# Refitting a Minibinder to a Bacterial DUF3861 Protein

A leucine projected from a helix of the target, a bacterial DUF3861 domain-containing protein, into a cluster of phenylalanines on a 76-residue minibinder. Around it lay other hydrophobic side chains and a rim rich in lysine and arginine.

Target sequence: MNSYSYRVTVEPLTGSKGEPVEATALSFVIKNHDDILAIAERAKGRAGLDEETSTALAISLKMFSEVMLLNRKNPLFENIQGPFRDFIQAFKAAGKTDRAE

Starting binder: NNGENVSEDELEEIAEEYKEKWKEEFGEEMTEADKEFMKLILEKIQEEIDSGKASWTIDEVREALEFFRLTKIPDN

Computed backbone of the complex, before any changes:
């Protein structure tokens, strides 16, 4: 067992004006070498973000970074790798220093 | 790092070097899953070189592995 498999589901709840939506959820399978649920739990509240925001951010970062790692030479990612590296470093630092100056 | 594609021998050397660097710099060993993912990354690099889809220098391979470690996001 060398990687985790996850089903990611995006379930529409409301439209842009708050109206109820009856649309089919999108589901797809991803793989990751990390326990991304544990990572999201550890990231809760980081950088002053509320739990849902920090959870969304942690999951997004893990999913996006895995795509980038396996496709580094795809031109789509060429200009984002440096800035993304800087962002990840800042995100990690925020977890260690809620009040570091 | 000469602008030439990295060789298979150089990929193996970089992999071993990185495992030791991981232990020395971060105070923790790579898990078996991490090692296998590193191998997958290196295999994909070799496939791209072999197919002519991309070229990879030693420095570029090292940067990819550094990015892998960085995106590990403090999981412990």
């Amino acid at each position: 067992m060398n990687s985790y498999s996850y089903r990611v589901t995006v379930e529409p709840l409301t439209g842009s004006k708050g109206e109820p939506v009856e649309a089919t959820a999108l589901s797809f399978v991803i793989k990751n070498h990390d326990d991304i649920l544990a990572i999201a739990e550890r990231a809760k509240g980081r950088a002053g973000l509320d739990e849902e925001t920090s959870t969304a951010l942690a999951i997004s970062l893990k999913m996006f970074s895995e795509v980038m790692l396996l496709n580094r030479k795809n031109p789509l990612f060429e200009n984002i790798q440096g800035p993304f590296r800087d962002f990840i470093q800042a995100f990690k630092a925020a977890g260690k220093t809620d009040r570091a100056e | 790092n000469n602008g030439e594609n990295v060789s298979e021998d150089e990929l193996e050397e970089i992999a071993e070097e990185y495992k030791e660097k991981w232990k020395e710099e971060f105070g923790e060993e790579m898990t078996e899953a991490d090692k296998e993912f590193m191998k997958l990354i290196l295999e994909k690099i070799q496939e791209e070189i072999d197919s002519g889809k991309a070229s990879w220098t030693i420095d570029e391979v090292r940067e990819a592995l550094e990015f892998f470690r960085l995106t590990k996001i403090p999981d412990n």

All structures and changes in binding described here came from computation, not experiment.

Binder Phe37, on helix 2, and Phe67 and Phe68, on helix 3, surrounded that leucine, the target's Leu69. Every replacement below was made in the binder, and each mutant was built from and compared with the incumbent, the best design so far.

## 1. Glu63 to Asp, Phe67 to Ile, Leu70 to His

The predicted effect was negative, and no reliable pose emerged. On binder helix 3, Phe67 had covered target Met68, Leu69, Arg72 and Phe84, while Leu70 lay against target Arg85, Ile88 and Gln89. Branched isoleucine and polar histidine may have fitted these surfaces poorly.

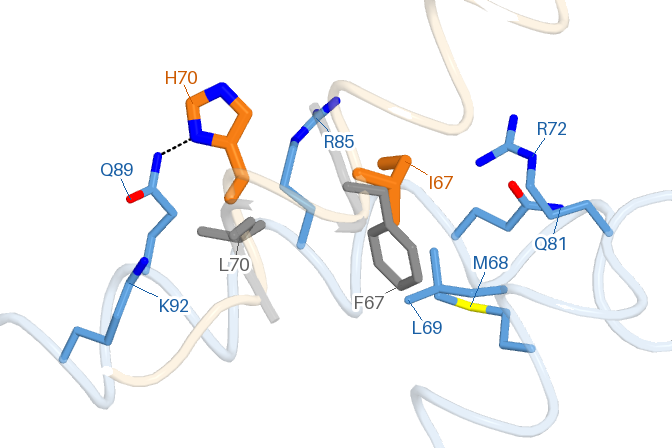
Phe67 to Ile and Leu70 to His near target Met68, Leu69 and Arg85, with old side chains gray, new ones orange and target residues blue. Throughout, dashed lines are the polar contacts of just the one model drawn; the discussion ignores those that don't recur across predictions.

## 2. Asn76 to Tyr

Predicted affinity was essentially unchanged, so the incumbent stayed. The binder's terminal asparagine had only grazed target Arg42, and the mutant's pose was too uncertain to place the ring.

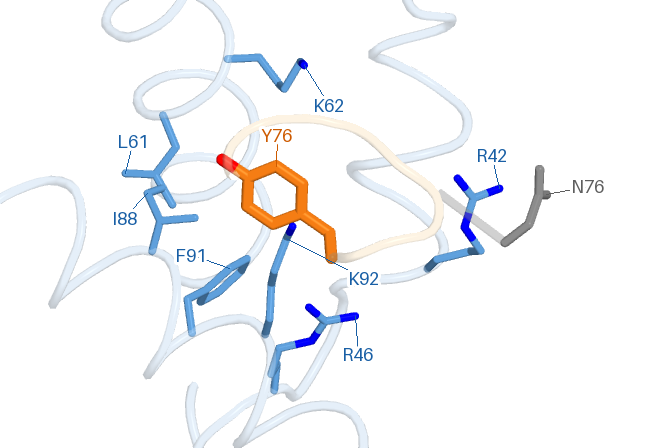
Asn76 to Tyr, laid onto the earlier pose, near target Arg42, Ile88 and Phe91.

## 3. Phe37 to Ile, Leu70 to Val

The modelled interface deteriorated, leaving no dependable pose. Binder Phe37 had spanned target His33, Glu66, Leu69 and Leu70. Both new side chains were smaller and β-branched, so either could have left a gap.

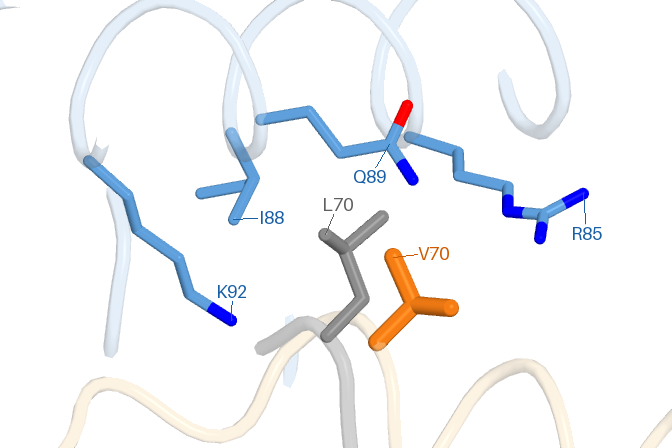
Leu70 to Val beside target Arg85, Ile88, Gln89 and Lys92.

## 4. Ile41 to Leu

This replacement was expected to enhance affinity, and the mutant became the incumbent. From binder helix 2, isoleucine had merely brushed target Leu69 and Leu70, whereas leucine nestled against both. The two are isomers, so moving the branch outward probably supplied a closer fit.

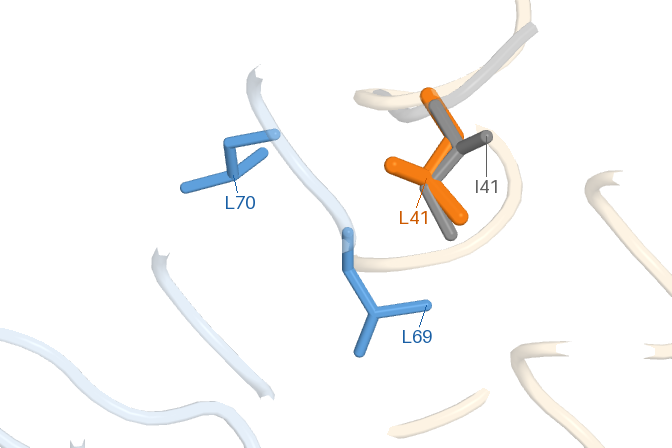
Ile41 to Leu beside target Leu69 and Leu70.

## 5. Glu32 to Leu, Lys44 to Phe, Ala64 to Tyr, Phe67 to Thr

Together these were expected to reduce affinity, and the pose was unresolved. Binder Lys44 had hydrogen-bonded to the backbone of target Leu70, which a phenylalanine side chain cannot do. Threonine also offered little of Phe67's hydrophobic surface, though no single cause was isolated.

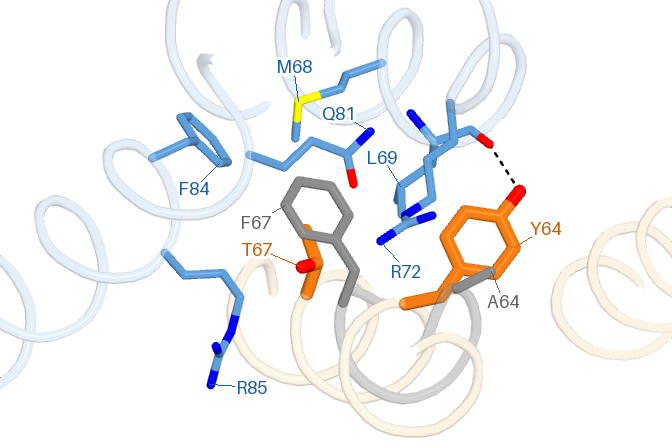
Phe67 to Thr and Ala64 to Tyr near target Met68, Leu69, Arg72 and Phe84.

## 6. Glu36 to Asn, Ser55 to Ala, Glu63 to Asp

The predicted effect was neutral, and the incumbent was retained. Binder Asn36 settled against target Asn2, while binder Leu40 lost touch with target Leu70. Ala55, in a binder loop, kept the hydrogen bond to target Lys73, since that bond used the backbone.

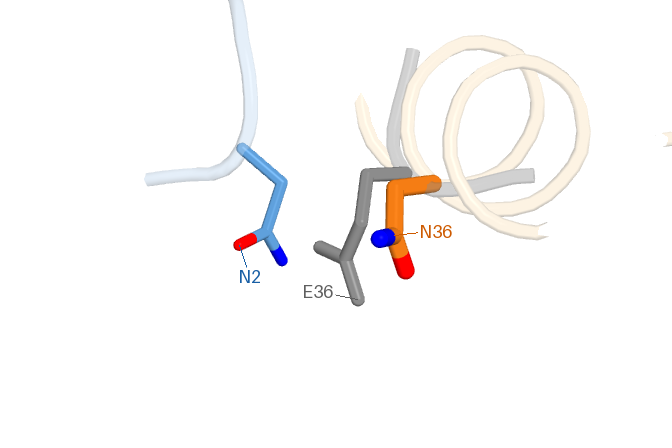
Glu36 to Asn beside target Asn2.

## 7. Phe37 to Ile, Lys44 to Met, Phe68 to Thr, Leu70 to Glu

The modelled interface deteriorated, with no trustworthy pose. The binder gave up rings that had touched target His33 and Leu69, along with lysine's hydrogen-bonding amine, and took a charge at a packing position. Any of these could have contributed.

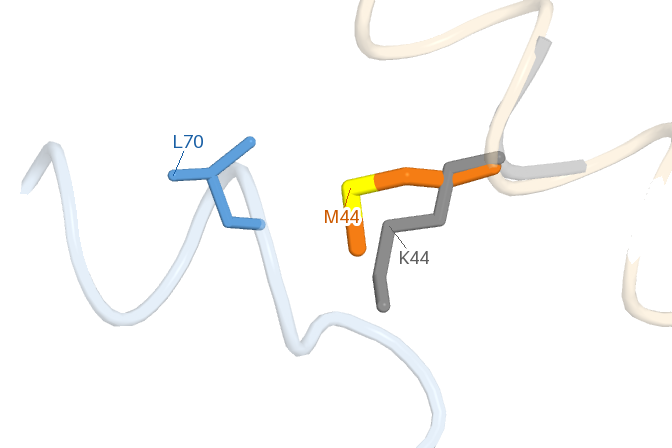
Lys44 to Met, laid onto the earlier pose, beside target Leu70.

## 8. Ala33 to Gln, Glu36 to Asp, Phe67 to Met, Lys72 to His

The predicted effect was positive, and all four replacements entered the incumbent. On binder helix 2, Gln33 leaned on target Asn2, while Asp36 touched target Met1 and hydrogen-bonded to both the backbone and side chain of Asn2. The shorter acid apparently suited the target's amino terminus.

Binder Met67 kept phenylalanine's partners except target Arg72. In the binder's tail, His72 gave up lysine's salt bridge to target Asp34 but retained a backbone hydrogen bond to target Lys92. The gain belonged to the set as a whole.

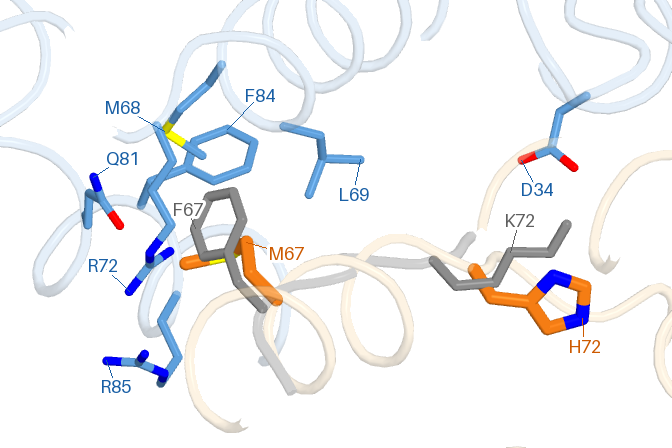
Phe67 to Met and Lys72 to His near target Asp34, Met68, Leu69 and Phe84.

## 9. Phe26 to Thr, Glu63 to Leu, Phe68 to Leu

Affinity was expected to fall sharply, and no credible pose was found. Binder Phe68 had rested on target His33 and Leu69, where leucine may have been too small. Phe26, on binder helix 1, scarcely reached the target but might have supported the fold.

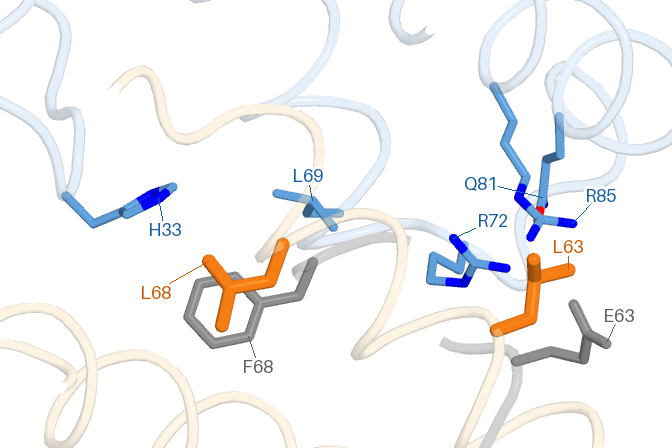
Phe68 to Leu and Glu63 to Leu near target His33, Leu69 and Arg72.

## 10. Leu70 to Trp, Thr71 to Asp, His72 to Asp, Pro74 to Val

The predicted effect was strongly negative, and the binder could not be placed reliably. This stretch, where helix 3 ran into the tail, had made backbone hydrogen bonds to target Lys62 and Lys92. A bulky ring, added charges or the loss of proline's rigidity could have displaced it.

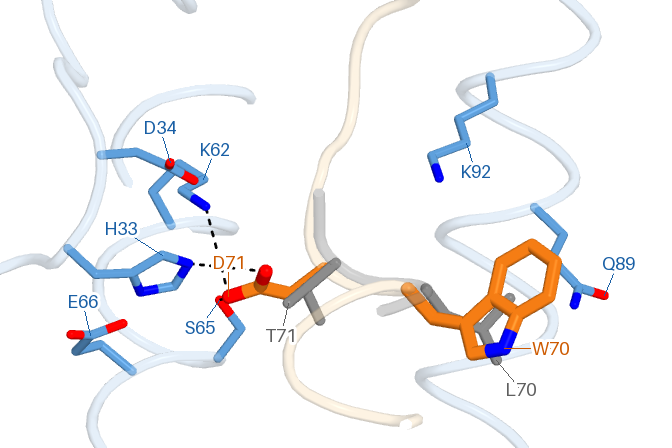
Thr71 to Asp and Leu70 to Trp near target Lys62, Ser65 and Lys92.

## 11. Met67 to Phe

This reversion was expected to reduce affinity, so methionine stayed. The ring still met target Met68, Leu69 and Phe84 but missed Gln81 and Arg85. Flexible methionine probably followed this surface better, suggesting that it had contributed to the gain in mutant 8.

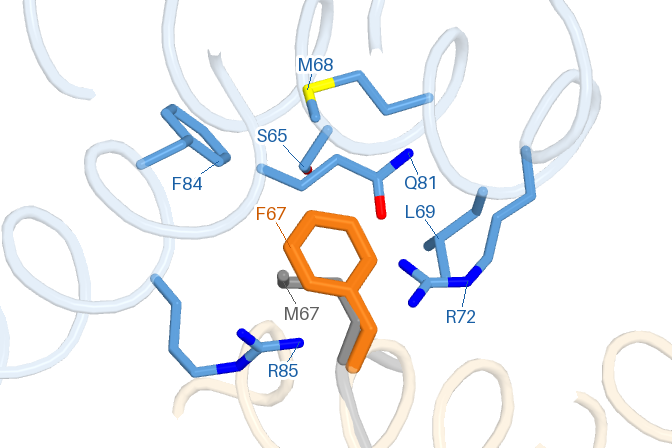
Met67 to Phe among target Met68, Leu69, Gln81, Phe84 and Arg85.

## 12. Phe26 to Ala, Asp36 to His, Trp56 to Tyr, Asn76 to Trp

The modelled interface deteriorated. Binder Trp76 gained extensive packing on target Ile39, Leu61, Lys62, Ile88 and Phe91. However, binder His36 lost the hold on target Met1 and Asn2, Tyr56 lost target Arg72, and binder Leu40 and Leu41 left target Leu70. Those losses may have outweighed the new contacts.

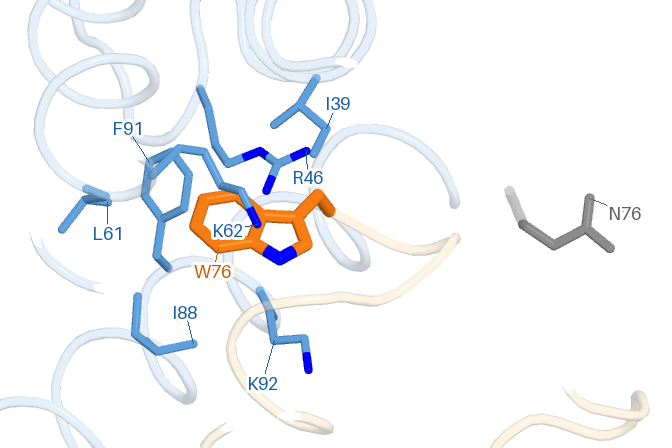
Asn76 to Trp near target Ile39, Leu61, Ile88 and Phe91, with the old binder laid onto the new pose.

## 13. Glu32 to Asp

Predicted affinity held steady, and the replacement was not adopted. Both acids, on binder helix 2, only skimmed target Asn2, so shortening the side chain changed little.

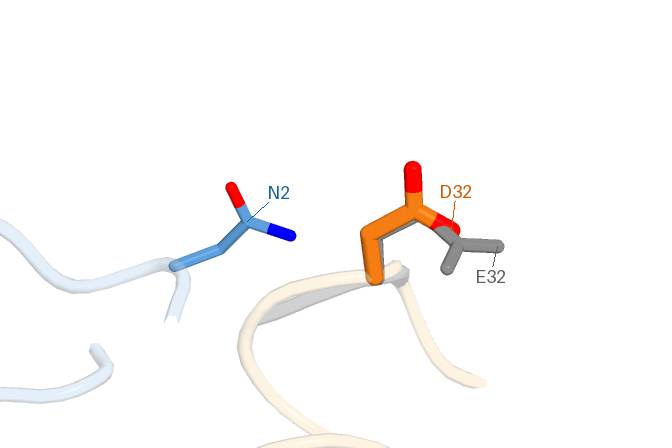
Glu32 to Asp near target Asn2.

## 14. Asp34 to Glu, Ala64 to Leu

The modelled interface improved, giving a new incumbent. On binder helix 3, Leu64 packed against target Leu69 and Arg72, which alanine had hardly reached. Binder Glu34 remained near the like charge of target Asp34, and binder Met67 lost target Gln81. The added packing was the likelier benefit, although neither replacement was tested alone.

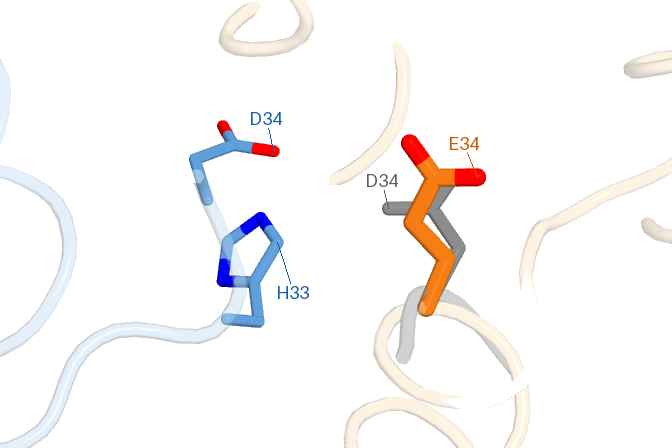
Asp34 to Glu in the binder, near target His33 and Asp34.

## 15. Asp36 to Glu, Leu40 to Tyr

This pair was expected to reduce affinity greatly. Binder Glu36 still hydrogen-bonded to target Asn2 but lost its backbone and the contact with Met1. Binder Tyr40 kept leucine's partners, yet neighbouring Leu41 came away from target Leu69 and Leu70. The larger side chains may have pushed helix 2 out of position.

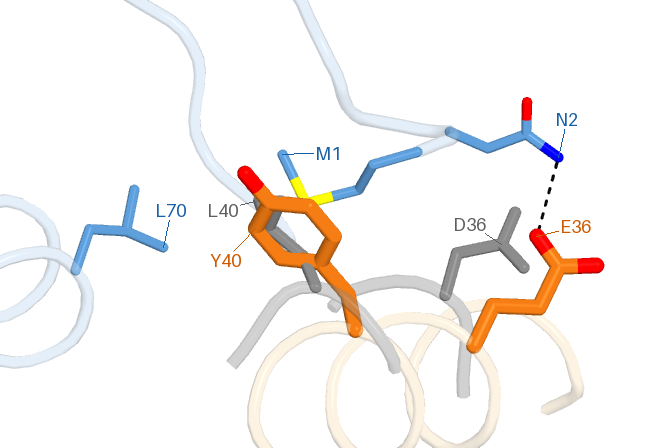
Asp36 to Glu and Leu40 to Tyr near target Met1, Asn2 and Leu70.

## 16. Met67 to Gly

The modelled interface deteriorated severely. Packing on target Met68, Leu69, Phe84 and Arg85 dwindled to a faint touch on Leu69, and binder Leu70 slipped off target Ile88 and Gln89. Glycine presumably left a cavity and may also have loosened helix 3.

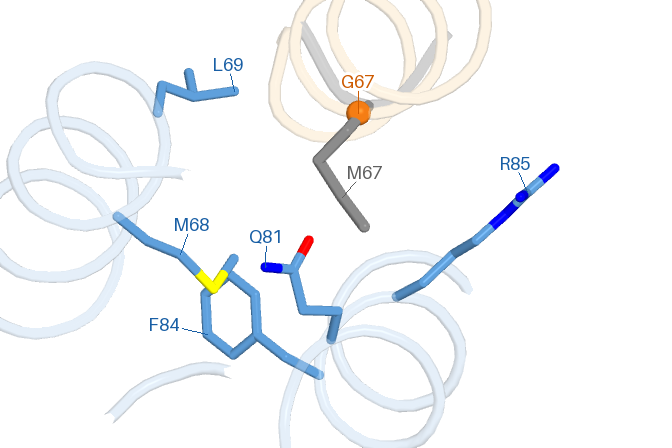
Met67 to Gly among target Met68, Leu69, Phe84 and Arg85.

## 17. Glu32 to Asp, Met38 to Gln, Arg69 to Ile

The predicted effect was positive, and all three replacements were kept. The contacts did not explain it, since binder position 38 had no stable target partner and the others remained marginal. Asp32 had been neutral alone, and removing binder Arg69 might have eased repulsion from target Lys92.

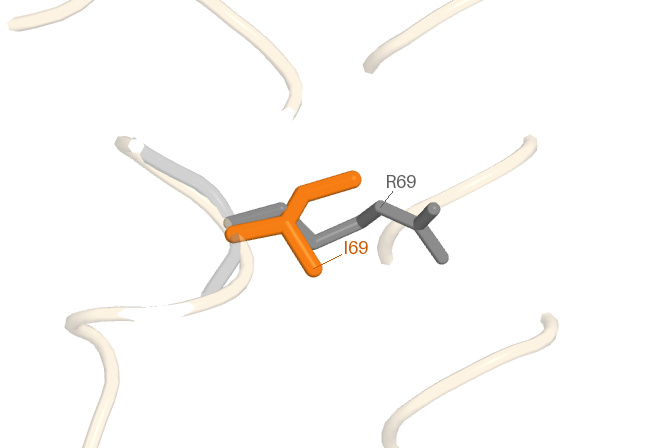
Arg69 to Ile, with no target residue close enough to be drawn.

## The resulting design

Mutant 17 was the best overall, carrying forward the replacements of mutants 4, 8 and 14. Its interface was modelled with confidence, and its predicted affinity was far better than the starting binder's.

Final binder: NNGENVSEDELEEIAEEYKEKWKEEFGEEMTDQEKDFQKLLLEKIQEEIDSGKASWTIDEVRELLEMFILTHIPDN

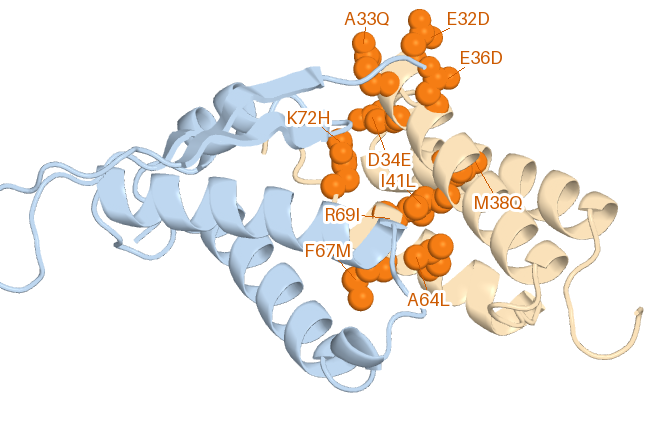
The final complex, with the target pale blue, the binder pale orange and side chains that differ from the start as orange spheres.

## What the target wants

The predictions favored close hydrophobic packing around target Leu69 and Leu70, supplied by binder Phe37, Leu40, Leu41, Leu64 and Phe68. Flexible Met67 suited the patch at target Met68 and Phe84, with binder Leu70 alongside on target Arg85 and Ile88. Single replacements supported Leu41 and Met67 directly, while the other preferences were inferred from combined changes and contacts.

At the rim, the models favored a short acid at binder position 36 for target Asn2, and retained binder Lys44 for the backbone of target Leu70 and Glu60 for target Lys73. They disfavored glycine or phenylalanine in place of Met67, and combinations that shrank the binder's Phe37 or Phe68, enlarged its positions 36 and 40, or replaced its Leu70. Extra contacts at the tail did not rescue predicted affinity when packing elsewhere was lost.